Researcher: The target is an EF hand domain-containing protein from Hexamita inflata, and the binder is a 65-residue minibinder.

Target sequence: MLSTADTITYRYVFNELDYQQKGSLSLQQLQQALQSLDIALNQDQLNRILRTIDRNNDNQIQFNEFCQLLYICNYADPTDPIQVLFFAADENFNGKVDKQELYTLFKKLNITVNTVDVDRLFKKFGQEELTYIQFKELINKLK

Starting binder: MREEFLRRRRRYRRAFRRLSRNRSRELFREFIRALREVLIGYIEALAGEAFQELLERLSGRRRRR

A model of the two together, with the target as the first chain:
Amino acid sequence: MLSTADTITYRYVFNELDYQQKGSLSLQQLQQALQSLDIALNQDQLNRILRTIDRNNDNQIQFNEFCQLLYICNYADPTDPIQVLFFAADENFNGKVDKQELYTLFKKLNITVNTVDVDRLFKKFGQEELTYIQFKELINKLK
Amino acid sequence: MREEFLRRRRRYRRAFRRLSRNRSRELFREFIRALREVLIGYIEALAGEAFQELLERLSGRRRRR
Repeated sequence: MLSTADTITYRYVFNELDYQQKGSLSLQQLQQALQSLDIALNQDQLNRILRTIDRNNDNQIQFNEFCQLLYICNYADPTDPIQVLFFAADENFNGKVDKQELYTLFKKLNITVNTVDVDRLFKKFGQEELTYIQFKELINKLK
Repeated sequence: MREEFLRRRRRYRRAFRRLSRNRSRELFREFIRALREVLIGYIEALAGEAFQELLERLSGRRRRR
């Protein structure tokens, strides 16, 4: 779960990167900040990460999307793609994913799912929000 | 490598905690360096076949064997 103290620190980092005080970060600003530390990231590589968090494909990263990125980096094991999806979907940073968050993620990734199957699986779990283990079971059962 | 990623994430977490306690340019740069190393792991994973195969399966375009 993301604490208030963590959010304050995320804001500090975001503001340091947003030196022009635009209220958002461009992909170029993020890339430049990382490259100034001698990391060579190309545009396509950054775009792959941002597809999991960017709501409208506008190449601007708002504070909440930046927080999502740092949250994923803190919790998700990149060798487990289902875990990456889980933490990308957890928009309220509570370690659980509800049905709306799941559909939002699928929309961002252009994934069409059978809502009847999703509804059935949520009812099977008897939960309004899924833990990672339940989320993994749901993802593995979707056709 | 997964062990390498776990080490990078530990460094990222430590750098974050240090920055949260003392907001300095030195600790900010340390955190950004640690973030960079974790992001490299995600870029590699998201470009990999395992992630692409997961997305193809969820979209209904599964390959059969």

Where does the binder sit?

Modeller: Its three helices cover a mostly helical, largely hydrophobic site that includes target Val13, Leu34, Leu70 and Cys73, plus a loop around Pro78. Every structure and outcome here is computed, so any shift in binding is a prediction rather than a measurement.

Researcher: What happens on changing binder alanine 47 to valine and leucine 58 to serine?

Modeller: The modelled interface deteriorates sharply, so the starting binder remains the working design. In helix 3, Leu58 rests against target Ile111 and Ile139, whereas serine keeps only Ile111. Lost hydrophobic cover is a plausible cause, though binder Val47, now touching target Gln45, may contribute.

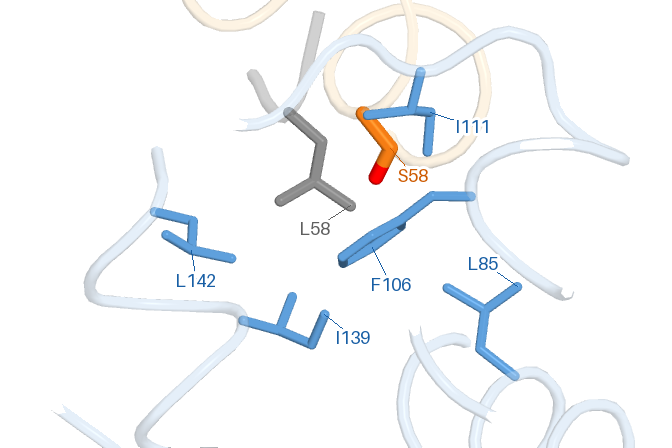
Leucine 58 to serine near target Ile111 and Ile139, with the old side chain gray, the new one orange and target residues blue. Throughout, dashed lines are the polar contacts of just the one model drawn; the text goes by what most predictions agree on, which may be fewer bonds.

Researcher: And phenylalanine 16 to asparagine with serine 24 to phenylalanine?

Modeller: There is a large deterioration, and the binder can no longer be placed reliably. Its Phe16, in helix 1, lies across target Asp6, Thr9 and Tyr10, which a small amide probably cannot cover. Binder Ser24 only grazes target Tyr12 from a loop, but a ring there could also interfere.

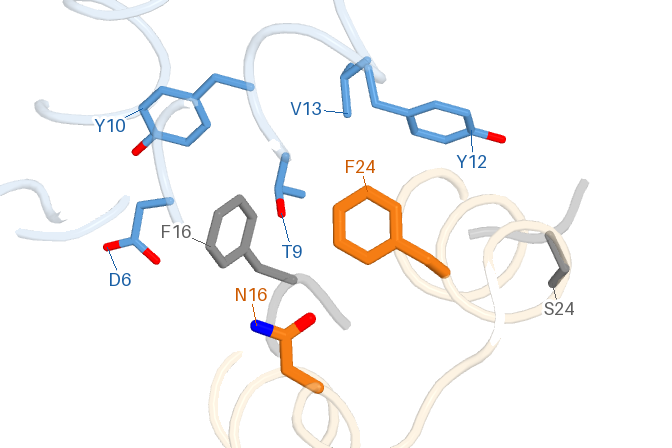
Phenylalanine 16 to asparagine and serine 24 to phenylalanine, overlaid on the earlier pose beside target Thr9, Tyr10 and Tyr12.

Researcher: What about tyrosine 42 to isoleucine and glutamine 52 to arginine?

Modeller: The modelled interface improves, and both changes enter the working design. In helix 2, Tyr42 hydrogen-bonds to the backbone of target Ile72 and Ala76. Isoleucine gives up those bonds but still touches target Ile72 and Pro78, while binder Arg9 gains a bond to Ala76. The smaller side chain may let that loop settle differently. Binder position 52 makes no lasting contact either way, though an indirect effect is possible.

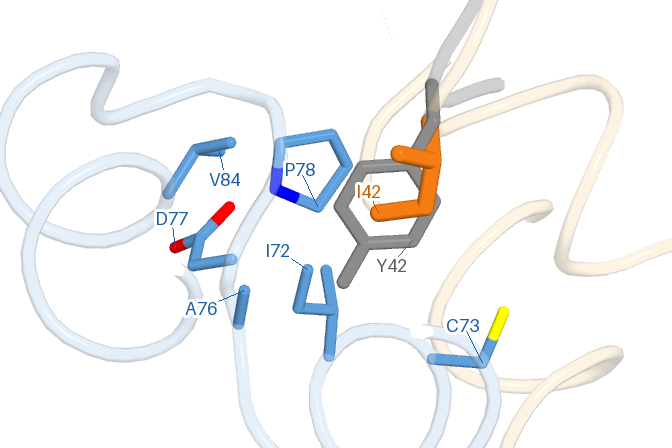
Tyrosine 42 to isoleucine beside target Ile72, Ala76 and Pro78.

Researcher: From there, leucine 19 to glutamate and alanine 50 to methionine?

Modeller: This step brings a severe deterioration, leaving no dependable binding arrangement. Binder Leu19 sits against target Thr9 and Tyr12, where burying a carboxylate is probably costly. Binder Ala50 just brushes target Pro81, and methionine might crowd it.

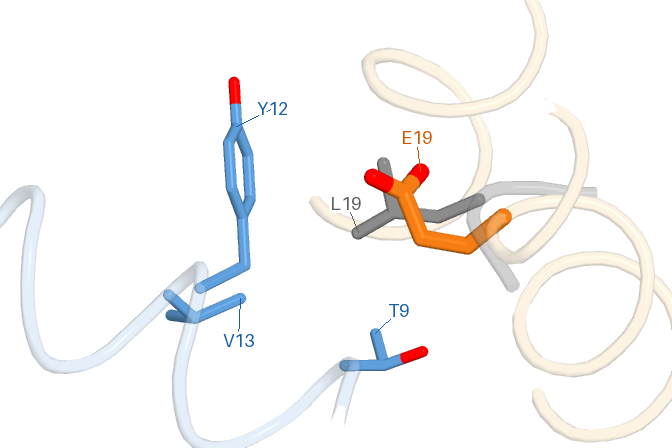
Leucine 19 to glutamate near target Thr9, Tyr12 and Val13.

Researcher: How do arginine 13 to tyrosine and isoleucine 43 to leucine fare?

Modeller: The modelled interface deteriorates. Binder Arg13 hydrogen-bonds to both the backbone and side chain of target Asn74, and tyrosine keeps only the backbone bond. Neighbouring bonds also rearrange, with binder Tyr12 losing its link to target Leu70. Since binder Leu43 retains target Leu41, Gln45 and Ile49, the disturbed polar network seems the likelier cause.

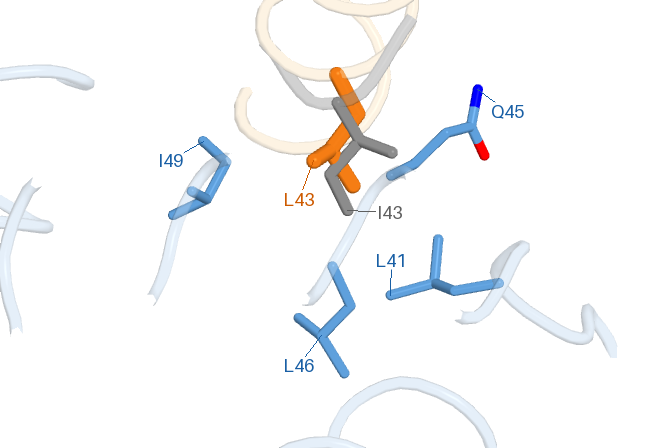
Isoleucine 43 to leucine among target Leu41, Gln45 and Ile49.

Researcher: What follows from leucine 19 to methionine and phenylalanine 28 to tyrosine?

Modeller: Here too the modelled interface deteriorates. Binder Met19 trades target Thr9 for Val13. In helix 2, Phe28 touches target Val13, Glu16 and Leu17, while tyrosine meets Tyr12 in place of Leu17. The hydroxyl may suit this mostly nonpolar patch poorly, or flexible methionine may fit less well.

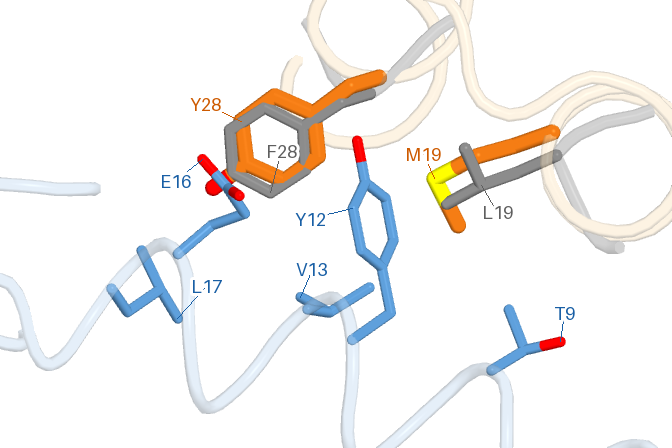
Phenylalanine 28 to tyrosine and leucine 19 to methionine beside target Tyr12, Val13 and Leu17.

Researcher: And phenylalanine 28 to tryptophan with leucine 46 to lysine?

Modeller: The modelled interface deteriorates greatly. Binder Trp28 keeps the old partners and adds target Tyr12, while binder Lys46 keeps target Ile49 and adds Val84, so these contacts alone don't explain it. A charge beside hydrophobic residues or an oversized ring could be responsible. Binder Arg57 also loses its backbone bonds to target Ile139 and Leu142.

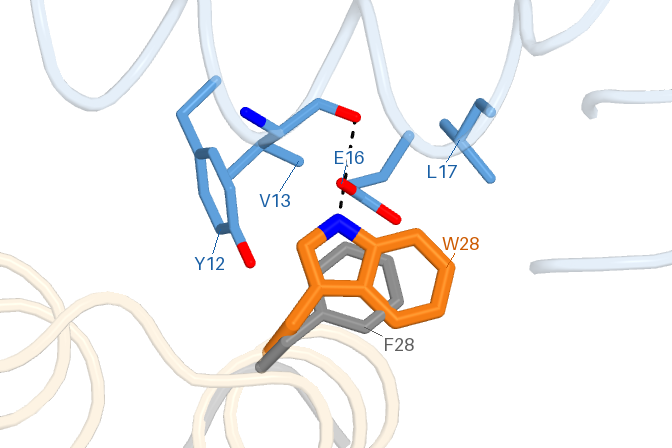
Phenylalanine 28 to tryptophan against target Tyr12, Val13, Glu16 and Leu17.

Researcher: What do arginine 9 to glutamine and arginine 13 to alanine do?

Modeller: They make the modelled interface deteriorate. Binder Arg9 bonds to the target backbone at Cys73, Tyr75 and Ala76, and glutamine does much the same, with Asn74 replacing Tyr75. Binder Ala13, however, cannot supply arginine's hydrogen bonds to target Asn74, which may be the greater loss.

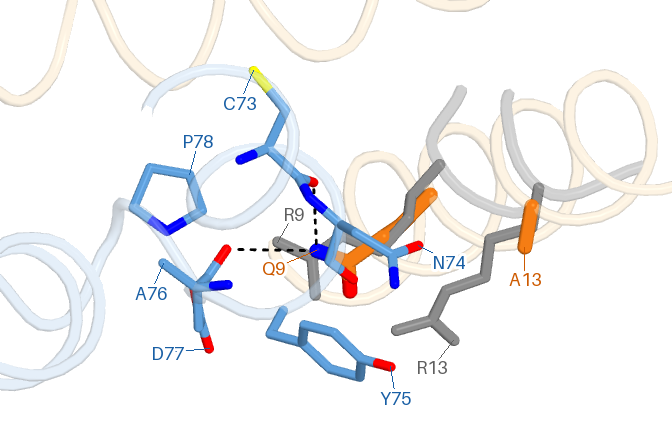
Arginine 9 to glutamine and arginine 13 to alanine near target Asn74, Tyr75 and Ala76.

Researcher: Take tyrosine 12 to glutamine with phenylalanine 16 to tryptophan.

Modeller: The deterioration is large, and the binder's placement becomes uncertain. Its Tyr12 lies against target Cys73 and Asn74 while bonding to the Leu70 backbone. Glutamine may be unable to do both jobs, and tryptophan may be too bulky for the space binder Phe16 fills.

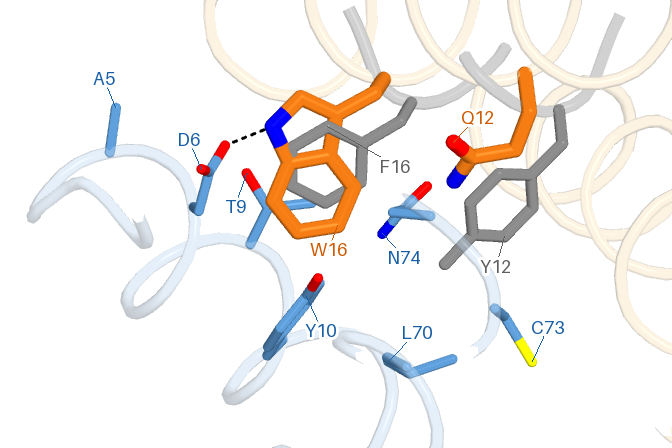
Phenylalanine 16 to tryptophan and tyrosine 12 to glutamine near target Thr9, Tyr10, Leu70 and Cys73.

Researcher: How about phenylalanine 28 to methionine and isoleucine 32 to glutamate?

Modeller: With that pair, the modelled interface deteriorates. Binder Met28 exchanges target Leu17 for Tyr12, and binder Arg25 loses a salt bridge to target Glu16. Binder position 32 makes only glancing contact before and after, but its nonpolar surroundings, including target Leu37, probably disfavor a charge.

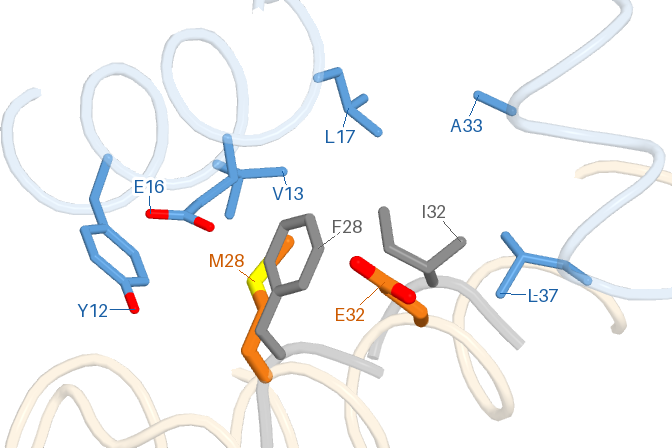
Phenylalanine 28 to methionine and isoleucine 32 to glutamate near target Val13, Leu17 and Leu37.

Researcher: And arginine 36 to lysine with leucine 58 to isoleucine?

Modeller: The modelled interface is essentially unchanged, and neither change is kept. Binder position 36 shifts from target Leu34 to Ile39 and Leu41, bonding to the Ala40 backbone. Binder Ile58 retains target Ile111 and Ile139 and adds Phe106, suggesting that a similar hydrophobic side chain can serve there.

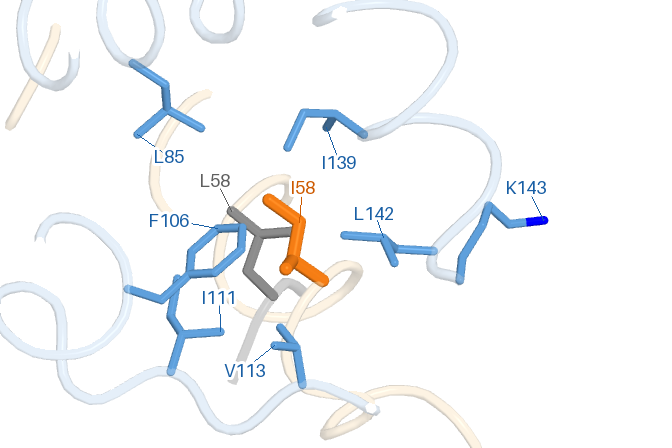
Leucine 58 to isoleucine among target Phe106, Ile111 and Ile139.

Researcher: What comes of phenylalanine 28 to histidine and alanine 47 to valine?

Modeller: The modelled interface deteriorates. Binder His28 reaches target Tyr12 instead of Leu17, and its ring may be too polar here. Binder Val47 meets target Gln45 while binder Ile43 loses that contact, so crowding is another possibility.

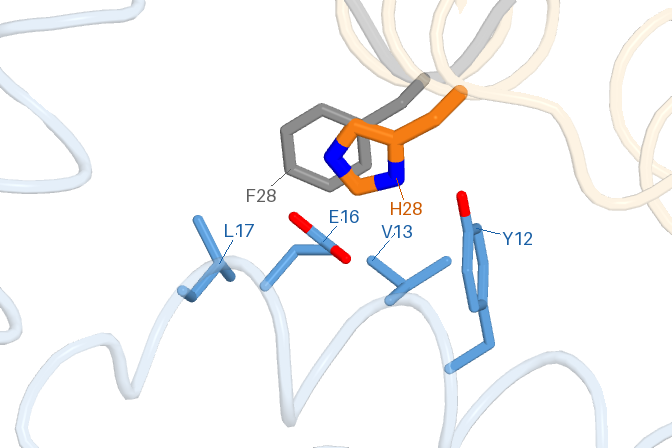
Phenylalanine 28 to histidine beside target Tyr12, Val13, Glu16 and Leu17.

Researcher: And phenylalanine 5 to valine with arginine 9 to tyrosine?

Modeller: In this step the modelled interface deteriorates steeply. Binder Val5 still touches target Pro78 and adds Thr79. Binder Tyr9 merely leans on target Cys73, without any of arginine's backbone bonds. Arginine can donate to several carbonyls at once, and losing that ability is a likely cause.

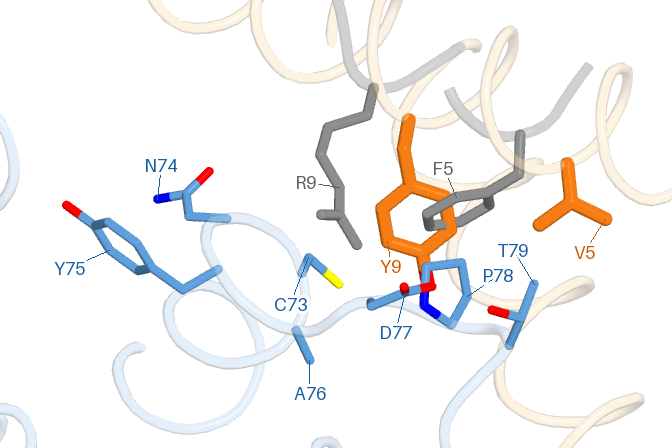
Arginine 9 to tyrosine and phenylalanine 5 to valine along target Cys73 through Thr79.

Researcher: What about alanine 45 to glycine and phenylalanine 51 to tyrosine?

Modeller: The modelled interface improves, and the working design takes both changes. Binder Gly45 largely gives up alanine's contact with target Pro78, while Tyr51, in binder helix 3, rests on target Pro81 and Leu85 just as phenylalanine does. The contacts don't explain the gain, and neither change can be credited alone.

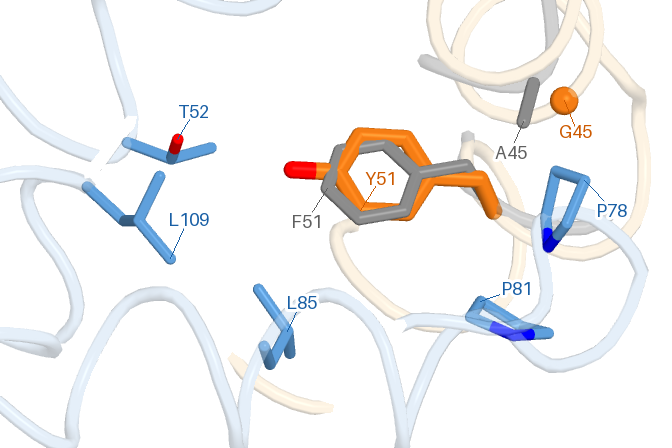
Phenylalanine 51 to tyrosine and alanine 45 to glycine near target Pro78, Pro81 and Leu85.

Researcher: On that design, phenylalanine 5 to tyrosine and leucine 58 to serine?

Modeller: The modelled interface deteriorates. Binder Tyr5 gains a backbone bond to target Ala76, but binder Ser58 again lets go of target Ile139, and binder Arg57 loses its bond there too. Both steps containing this serine fare poorly, which points to a need for hydrophobic bulk, although neither isolates it.

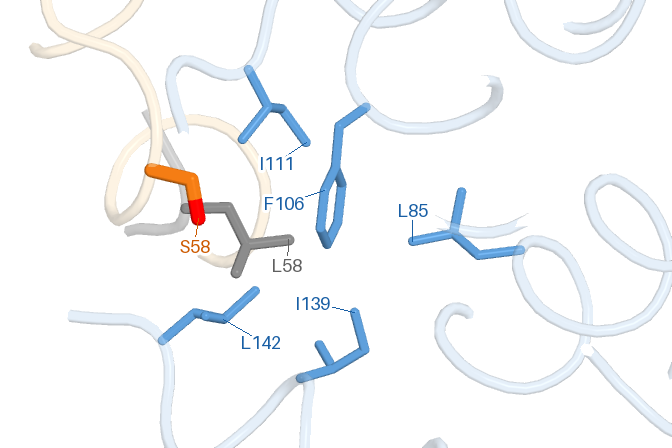
Leucine 58 to serine beside target Phe106, Ile111 and Ile139.

Researcher: And phenylalanine 28 to leucine with isoleucine 32 to leucine?

Modeller: The modelled interface holds about level, so the working design stands. Binder Leu32 keeps target Leu34, and binder Leu28 keeps target Val13 and Glu16 but loses Leu17. Neither the ring nor the Leu17 contact therefore seems essential. The earlier setbacks involving position 28 may instead reflect polarity, shape or the accompanying changes.

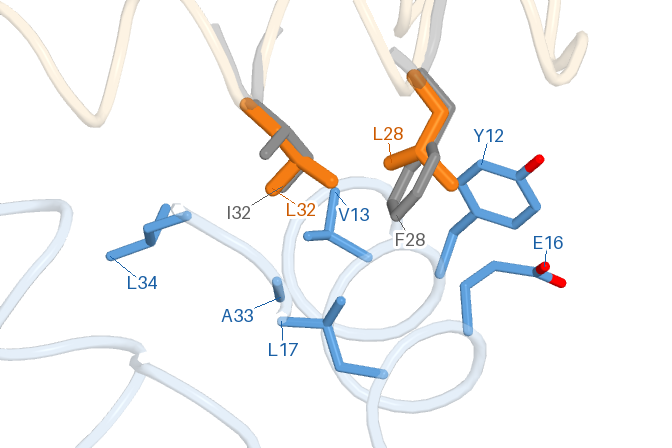
Phenylalanine 28 to leucine and isoleucine 32 to leucine near target Val13, Leu17 and Leu34.

Researcher: Which design comes out best overall?

Modeller: The one carrying tyrosine 42 to isoleucine, glutamine 52 to arginine, alanine 45 to glycine and phenylalanine 51 to tyrosine. Its modelled interface improves greatly on the start and is predicted with confidence.

Final binder: MREEFLRRRRRYRRAFRRLSRNRSRELFREFIRALREVLIGIIEGLAGEAYRELLERLSGRRRRR

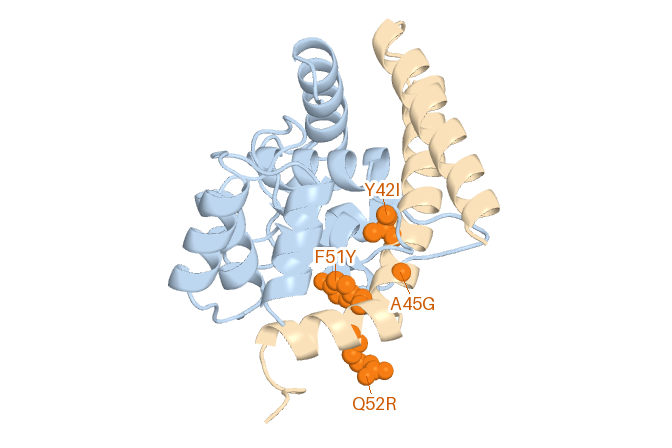
The final complex, with the target pale blue, the binder pale orange and side chains that differ from the start as orange spheres.

Researcher: So what does this target want from a binder?

Modeller: The predictions favor a broad hydrophobic face beside a focused set of hydrogen bonds. In binder helix 1, that means donors such as Arg9 and Arg13 facing target Asn74 through Ala76, Tyr12 reaching the target Leu70 backbone, and Phe16 and Leu19 covering the area around target Thr9.

In helix 2, binder Phe31, Leu35, Val38 and Leu39 form a nonpolar centre around target Leu70 and Cys73, though no step varies them. Binder position 28 appears to accept phenylalanine or leucine, and position 58 leucine or isoleucine against target Ile111 and Ile139. Near target Pro78 and Pro81, the predictions favor binder Ile42, Gly45 and Tyr51, each supported only as part of a pair.

They disfavor designs with charges at binder positions 19, 32 or 46, small polar residues at 16 or 58, tryptophan at 16 or 28, polar rings at 28, or fewer hydrogen bonds from 9, 12 and 13. Those cautions are likewise inferred from paired changes.